# Side-chain changes in a nanobody designed against L-threonylcarbamoyladenylate synthase

The target is L-threonylcarbamoyladenylate synthase from a Deltaproteobacteria bacterium, possibly a single domain of it. The site combines a helical surface with neighbouring loops, and the binder is a 112-residue nanobody.

Target sequence: MSACRGRSRLRATTEAAVAALAAGELVVFPTETVYGLGADALSEDAVARLVAVRGREPEKPILVLVAGLAMAETVAAEIPPPARRLAERFWPGPLTLVLAARDRLPAALTAGSGTIGVRVPGHPVAAAVVTGLGRPVTAPSANPPRGTPPRRVEEARATFGDGVAVYLDGGELPGGASTVAVLEEGRVRVLRTGPVSEQALRRALEGD

Starting nanobody: EVQLVESGGGLVQAGGSLRLSCVASGITLSKNVLAWYRQPPGNERDWVATIYRDLISYADSVKGRFTVSRDNAKNTLYLQMNSLEPEDTATYYCWDFNSAIWGQGTLVTVSS

Predicted structure:
Amino acid sequence: MSACRGRSRLRATTEAAVAALAAGELVVFPTETVYGLGADALSEDAVARLVAVRGREPEKPILVLVAGLAMAETVAAEIPPPARRLAERFWPGPLTLVLAARDRLPAALTAGSGTIGVRVPGHPVAAAVVTGLGRPVTAPSANPPRGTPPRRVEEARATFGDGVAVYLDGGELPGGASTVAVLEEGRVRVLRTGPVSEQALRRALEGD
Amino acid sequence: EVQLVESGGGLVQAGGSLRLSCVASGITLSKNVLAWYRQPPGNERDWVATIYRDLISYADSVKGRFTVSRDNAKNTLYLQMNSLEPEDTATYYCWDFNSAIWGQGTLVTVSS
């Protein structure tokens, strides 16, 4: 009778991942580029667990995924009109916007910078996880510091084992990283190159 | 004012052991996310280990040889280093993720 309760969550669903996140546990999930390591971004304990399980480069902020601009406002102190325009054009998609952070976020998200990276993910599994939780979800790549970001879920499982409650398998991912951009005086500056080009960002700010 | 002070470094022969300490003042370490990093000569700082409550993780290069622990009464983080190798030669730092504060570092030299 009781032996059946030991069954592993090897065949995970989005619902299982959302339940794990809501319980303060970690999940691995696919994104447009690589597998991400997810925690409830508004939970001090969950973010601390993520840092402890993954390891983290010192002073490096952790980006978060949101379901839309309304949820982005729970982590960003302000989303000025140029940032809203970029978000409306490129989200969902592989663009991370660096925005002024709200007070009282878990300290590791901002790492003392006063800013936070925010993205609405284009991958349907990542989107379903964020929407299902109803709160922002962290998404650093699911590897230890200086490790290779995983393109297959098995790589993340080999690294983190039981430190992660749910692994969502989205198959082999293409690799790479999102474009990271910040707005300075209404002008865009690209901090990391990615699929959304600097030219596309500039045109979006100059057009209607 | 938050301070982290590392100590316990020194010269040791390969195969030997050292115990590093990181004493905190101005914060209480028992609830914080703490880490050890090391910087080999002429290189960037590398992650060594992280501790949060009973969750501990180690870099692959130190697993099985290094152990992190904490003494809450002394507000001190420890790094027990066994089976030391010349590649472990570095300045070792502790880091508090909650306050974003580094210690000053303590030098470990492992001779062959």

Residues are numbered sequentially along each chain, not by an antibody convention. All structures and binding effects here are computed estimates that await experimental confirmation.

In the starting complex, the nanobody's CDR2, with V33 of CDR1, lies along the target helix bearing D45, A48, R49, V51 and A52. CDR3 and framework residues meet the target loop from G55 to E59, while framework W47 and D46 reach target P145 and R146, respectively. Each variant is made from the best design so far and compared with it.

## S57->N

The change is S57->N in CDR2, and the predicted effect is a looser hold on the target. The serine hydrogen-bonds to the backbone of target A52, whereas the asparagine variant has no reliable modelled placement. Asparagine can also form hydrogen bonds, but its larger amide may not fit so near the helix. Serine stays.

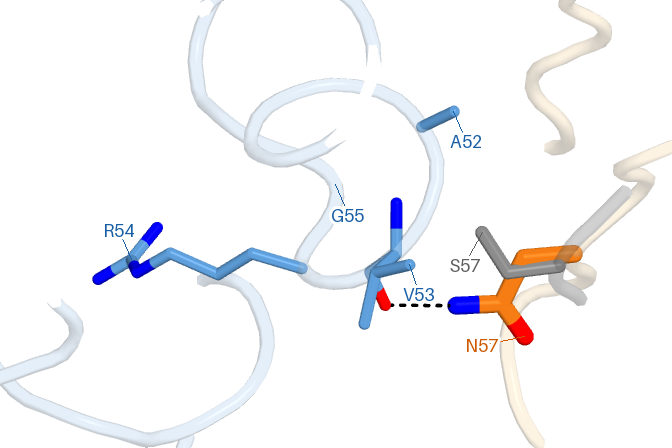
S57->N is shown beside target A52, V53, R54 and G55, with the old side chain in gray, the new one in orange and target residues in blue. Throughout, dashed lines are the polar contacts of just the one model drawn; some don't hold up in repeat predictions, and the text doesn't count them.

## L55->I

L55->I appears detrimental to predicted binding. This CDR2 leucine rests against target R49 and A52, and with isoleucine the arrangement of the complex becomes uncertain. The two side chains are equal in size, so branching nearer the backbone may be the difficulty in this design. The mutation is dropped.

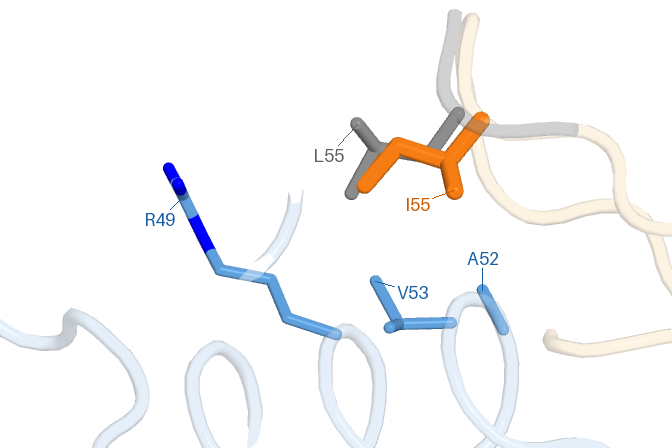
L55->I is shown with target R49, A52 and V53.

## L55->V

In the L55->V variant, the modelled association is much weaker than in the best design so far. Valine branches like isoleucine and is a carbon smaller, so it might cover target R49 and A52 less well. No dependable binding geometry emerges to check this, and leucine remains.

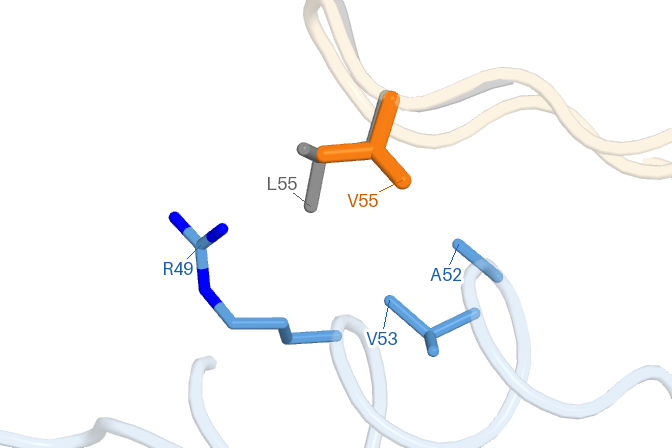
L55->V is shown near target R49, A52 and V53.

## S57->M

S57->M is predicted to destabilize the complex severely. Methionine replaces the hydroxyl that bonds to the target A52 backbone with a long, nonpolar chain. The variant's position on the target is unresolved, so crowding and loss of the bond are both possible causes. It is set aside.

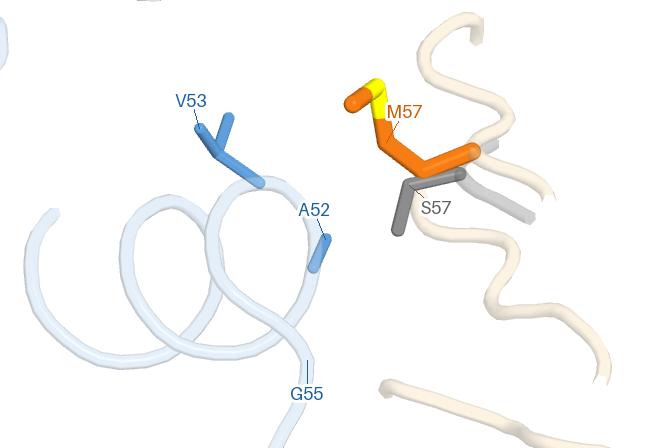
S57->M is shown with target A52, V53 and G55.

## S57->L

The computed affinity of the S57->L variant comes out far behind that of the best design so far. Leucine cannot replace the hydroxyl's bond to target A52, and again no trustworthy complex results. Together with methionine, it suggests that this spot has no room for a bulky hydrophobic group.

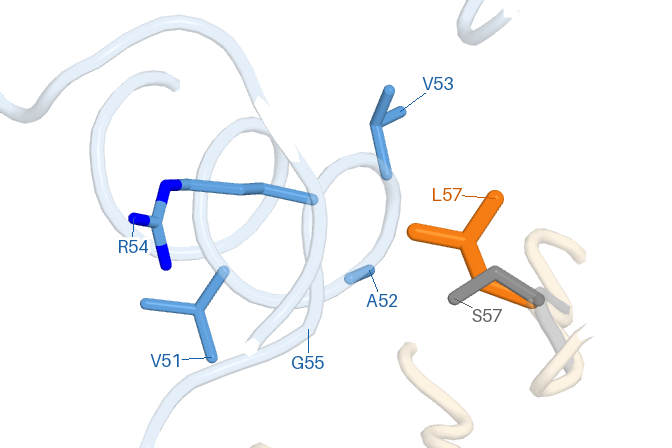
S57->L is shown with the variant laid onto the earlier design's pose, beside target V51 through G55.

## S57->V

The likely effect of S57->V is that binding gets weaker. Valine is compact but branches right beside the backbone, and it offers no hydroxyl to target A52. Its contacts cannot be assigned reliably, although the smaller penalty relative to leucine and methionine fits a shortage of space. The starting design remains the reference.

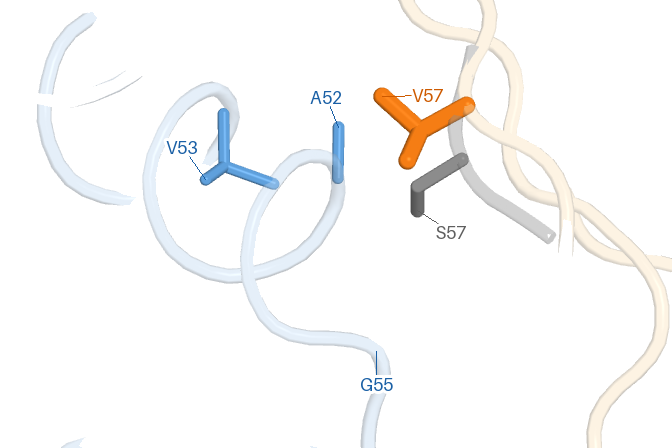
S57->V is shown near target A52, V53 and G55.

## S57->G

With the change S57->G, the binder's predicted hold on the target is much tighter. The serine's bond to target A52 gives way to a hydrogen bond directly between the two backbones. Binder W47 gains contact with target R54 and binder F97 with target A108, while binder W95 loses target E59.

Removing the side chain plausibly lets CDR2 settle closer to the end of the helix, which also fits the losses with larger residues. G57 is carried forward.

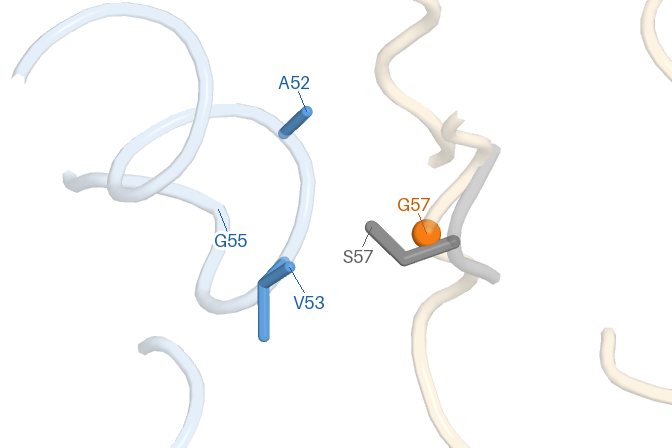
S57->G is shown with target A52, V53 and G55.

## Y52->F and A100->H

Together, Y52->F in CDR2 and A100->H in CDR3 appear detrimental to predicted binding. Phenylalanine keeps the tyrosine's contacts with target D45, A48 and R49 but lacks the hydroxyl that bonds to D45. The alanine only grazes target G112, whereas histidine lies against target A107, A111 and G112 and bonds to the A107 backbone. Binder G57 also loses its backbone bond to target A52.

The losses along the helix may outweigh the new CDR3 contacts, but the mutations cannot be judged separately. Neither is kept.

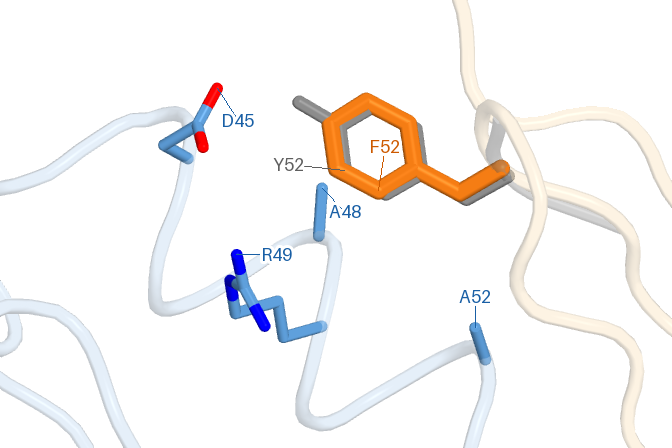
Y52->F is shown with target D45, A48, R49 and A52.

## A100->R

In the A100->R variant, the modelled association is stronger than in the best design so far. Arginine rests against target A111, where alanine merely brushes neighbouring G112. Binder W95 gains contact with target P58, and binder F97 loses target A108. The longer side chain probably helps by reaching a loop that alanine leaves mostly uncovered. R100 is carried forward.

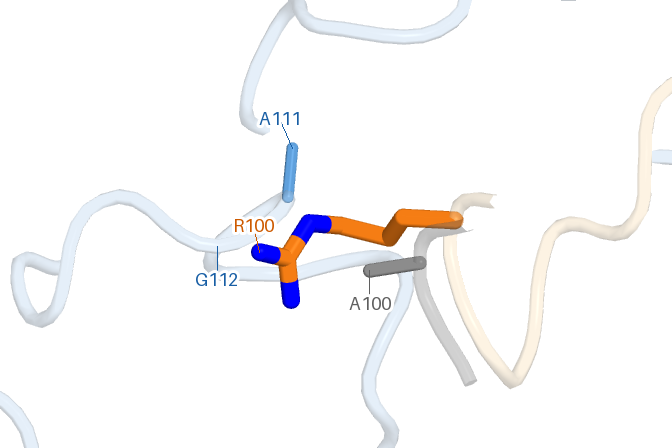
A100->R is shown with target A111 and G112.

## R53->Y and I56->P

The CDR2 pair R53->Y and I56->P is predicted to destabilize the complex greatly. Binder R53 forms a salt bridge with target D45, and binder I56 has only marginal contact with target A52. Tyrosine removes the positive charge, while proline restricts the backbone immediately before G57. Either could be responsible, and the variant has no well-defined placement to distinguish them. Both are discarded.

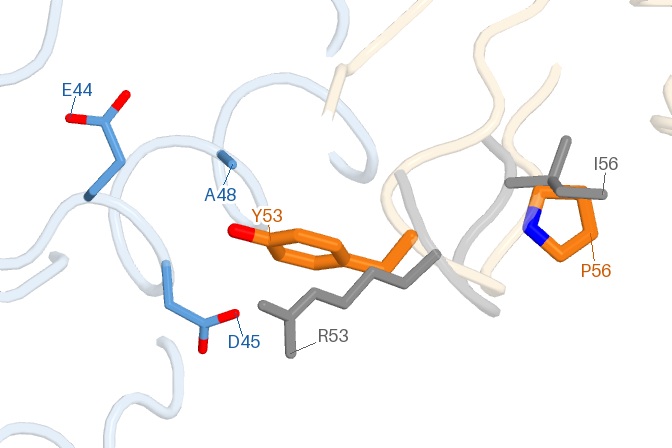
R53->Y and I56->P are shown with the variant laid onto the earlier design's pose, near target E44, D45 and A48.

## L55->I and F97->D

The computed affinity of the variant combining L55->I and F97->D comes out far ahead of that of the best design so far. Binder L55, which by now contacts only target R49, becomes an isoleucine that touches both R49 and A52. In CDR3, the phenylalanine lying against target V51 and R56 becomes an aspartate that forms a salt bridge with R56.

Pairing the arginine's charge is a plausible source of the gain, although this variant alone cannot divide the credit. Both mutations are carried forward.

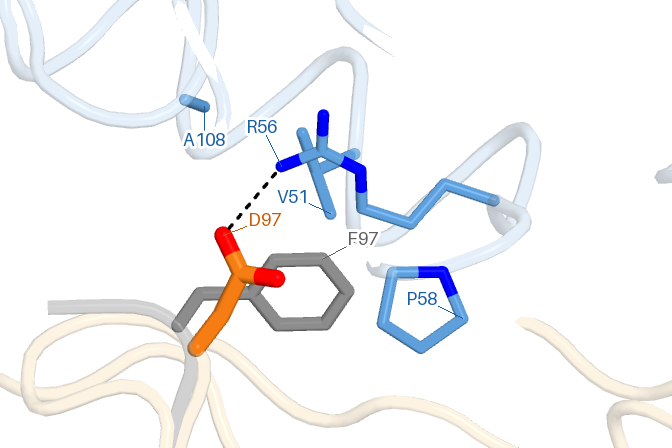
F97->D is shown with target V51, R56, P58 and A108.

## I55->V

The likely effect of I55->V is that binding gets neither stronger nor weaker. Valine retains the isoleucine's contacts with target R49 and A52. Its heavy cost in the starting design is absent here, perhaps because the interface now has firmer support elsewhere. Isoleucine stays.

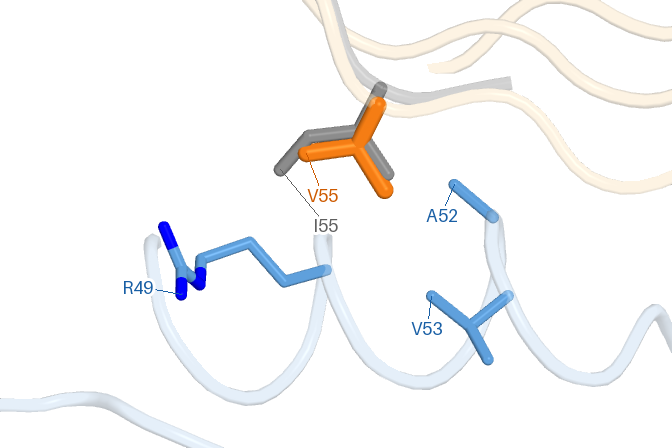
I55->V is shown with target R49, A52 and V53.

## D97->A

The change D97->A leaves the predicted hold on the target much looser. The salt bridge with target R56 disappears, and alanine finds no consistent partner. Binder R100, which in the best design so far hydrogen-bonds to the backbone of target P58, loses that bond too. The aspartate therefore seems both to pair with R56 and to help position CDR3, and it is retained.

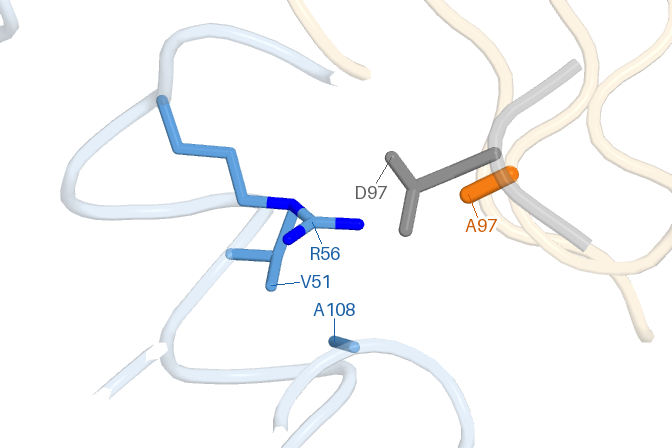
D97->A is shown near target V51, R56 and A108.

## T50->L

T50->L appears highly detrimental to predicted binding. This CDR2 threonine sits against target A52, and the leucine variant cannot be placed on the target with certainty. A larger side chain may push the nanobody away from the helix that G57 approaches so closely. Threonine remains.

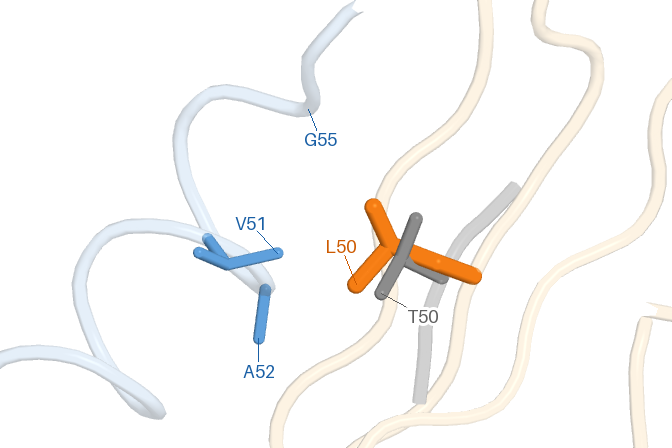
T50->L is shown with target V51, A52 and G55.

## G57->W

In the G57->W variant, the modelled association is far weaker than in the best design so far. Glycine bonds to target A52 backbone to backbone, whereas tryptophan yields no credible binding arrangement. Its large indole probably blocks that approach, in keeping with the other substitutions here. Glycine stays.

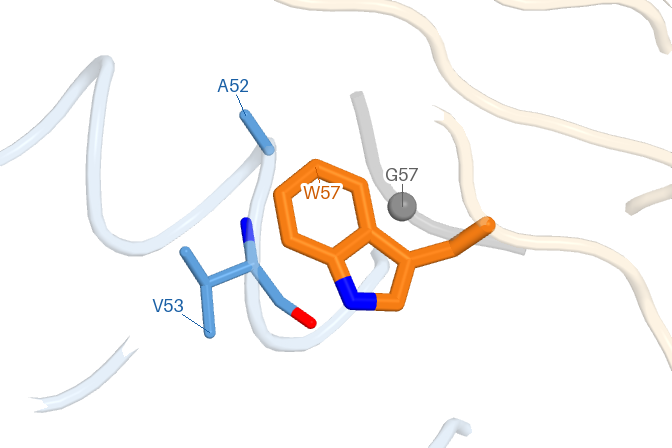
G57->W is shown beside target A52 and V53.

## D97->F and R100->K

Combining D97->F and R100->K is predicted to destabilize the complex sharply. Phenylalanine lies against target V51, R56 and P58 but gives up the salt bridge. Binder R100 bonds to the backbones of target P58 and A111 and covers A111 and G112, whereas lysine only skims the latter two.

Lysine keeps the charge but lacks arginine's broad array of hydrogen-bond donors. Both losses may contribute, in unknown proportions, and neither mutation is kept.

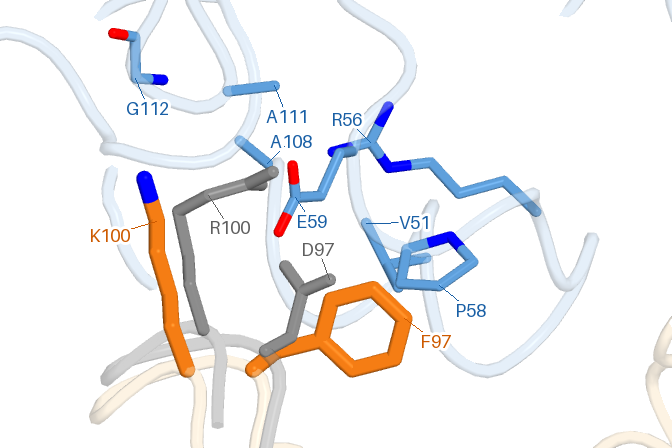
R100->K and D97->F are shown with target V51, R56, P58, E59, A108, A111 and G112.

## I55->L

The computed affinity of the I55->L variant comes out about even with that of the best design so far. Leucine keeps the contact with target R49 and loses the one with A52, at no evident cost. Because this restores the original residue while retaining D97, it points to F97->D as the main source of the earlier joint gain. Isoleucine stays.

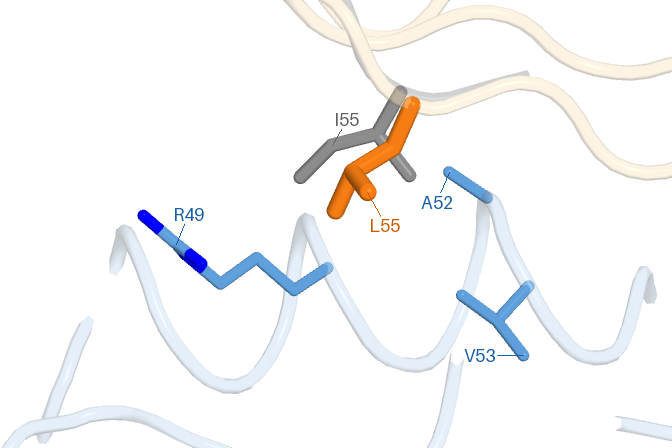
I55->L is shown with target R49, A52 and V53.

## The final design

The best design overall carries L55->I, S57->G, F97->D and A100->R. Its predicted binding is far stronger than that of the starting nanobody, and its modelled interface is well defined.

Final sequence: EVQLVESGGGLVQAGGSLRLSCVASGITLSKNVLAWYRQPPGNERDWVATIYRDIIGYADSVKGRFTVSRDNAKNTLYLQMNSLEPEDTATYYCWDDNSRIWGQGTLVTVSS

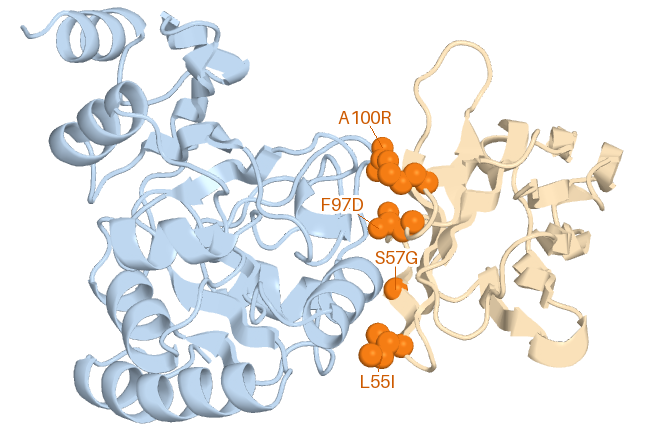
The whole final complex is shown with the target in pale blue, the binder in pale orange and the side chains that differ from the start as orange spheres.

## What the target wants from a binder

Along the target helix, the predictions favor a close fit by CDR2. Glycine at binder position 57 allows a backbone bond to target A52, and every other residue tried there fares worse. Binder position 50 prefers the compact threonine to leucine. Position 55 accepts isoleucine, leucine or valine against target R49 in the improved design, though the starting design prefers leucine. Binder Y52 and R53 supply a hydrogen bond and a salt bridge to target D45, but the evidence for keeping them comes only from paired mutations.

In CDR3, the predictions favor aspartate at position 97, opposite target R56, and arginine at position 100, reaching the backbones of target P58 and A111.

Other modelled contacts are not tested by mutation. Binder V33 meets target A48 and V51, and binder Y37, W95 and W102 gather around target P58. Binder W47 spans target R54, G55, P144 and P145. Binder E44, R45 and D46 engage target R146, and binder K63 bonds to the backbone of target T159.

The predictions argue against adding bulk at binder positions 50 and 57, and against trading the charge at 97 for a nonpolar side chain. They favor a binder that sits close to the helix and offers polar partners to the charges and exposed backbone around it.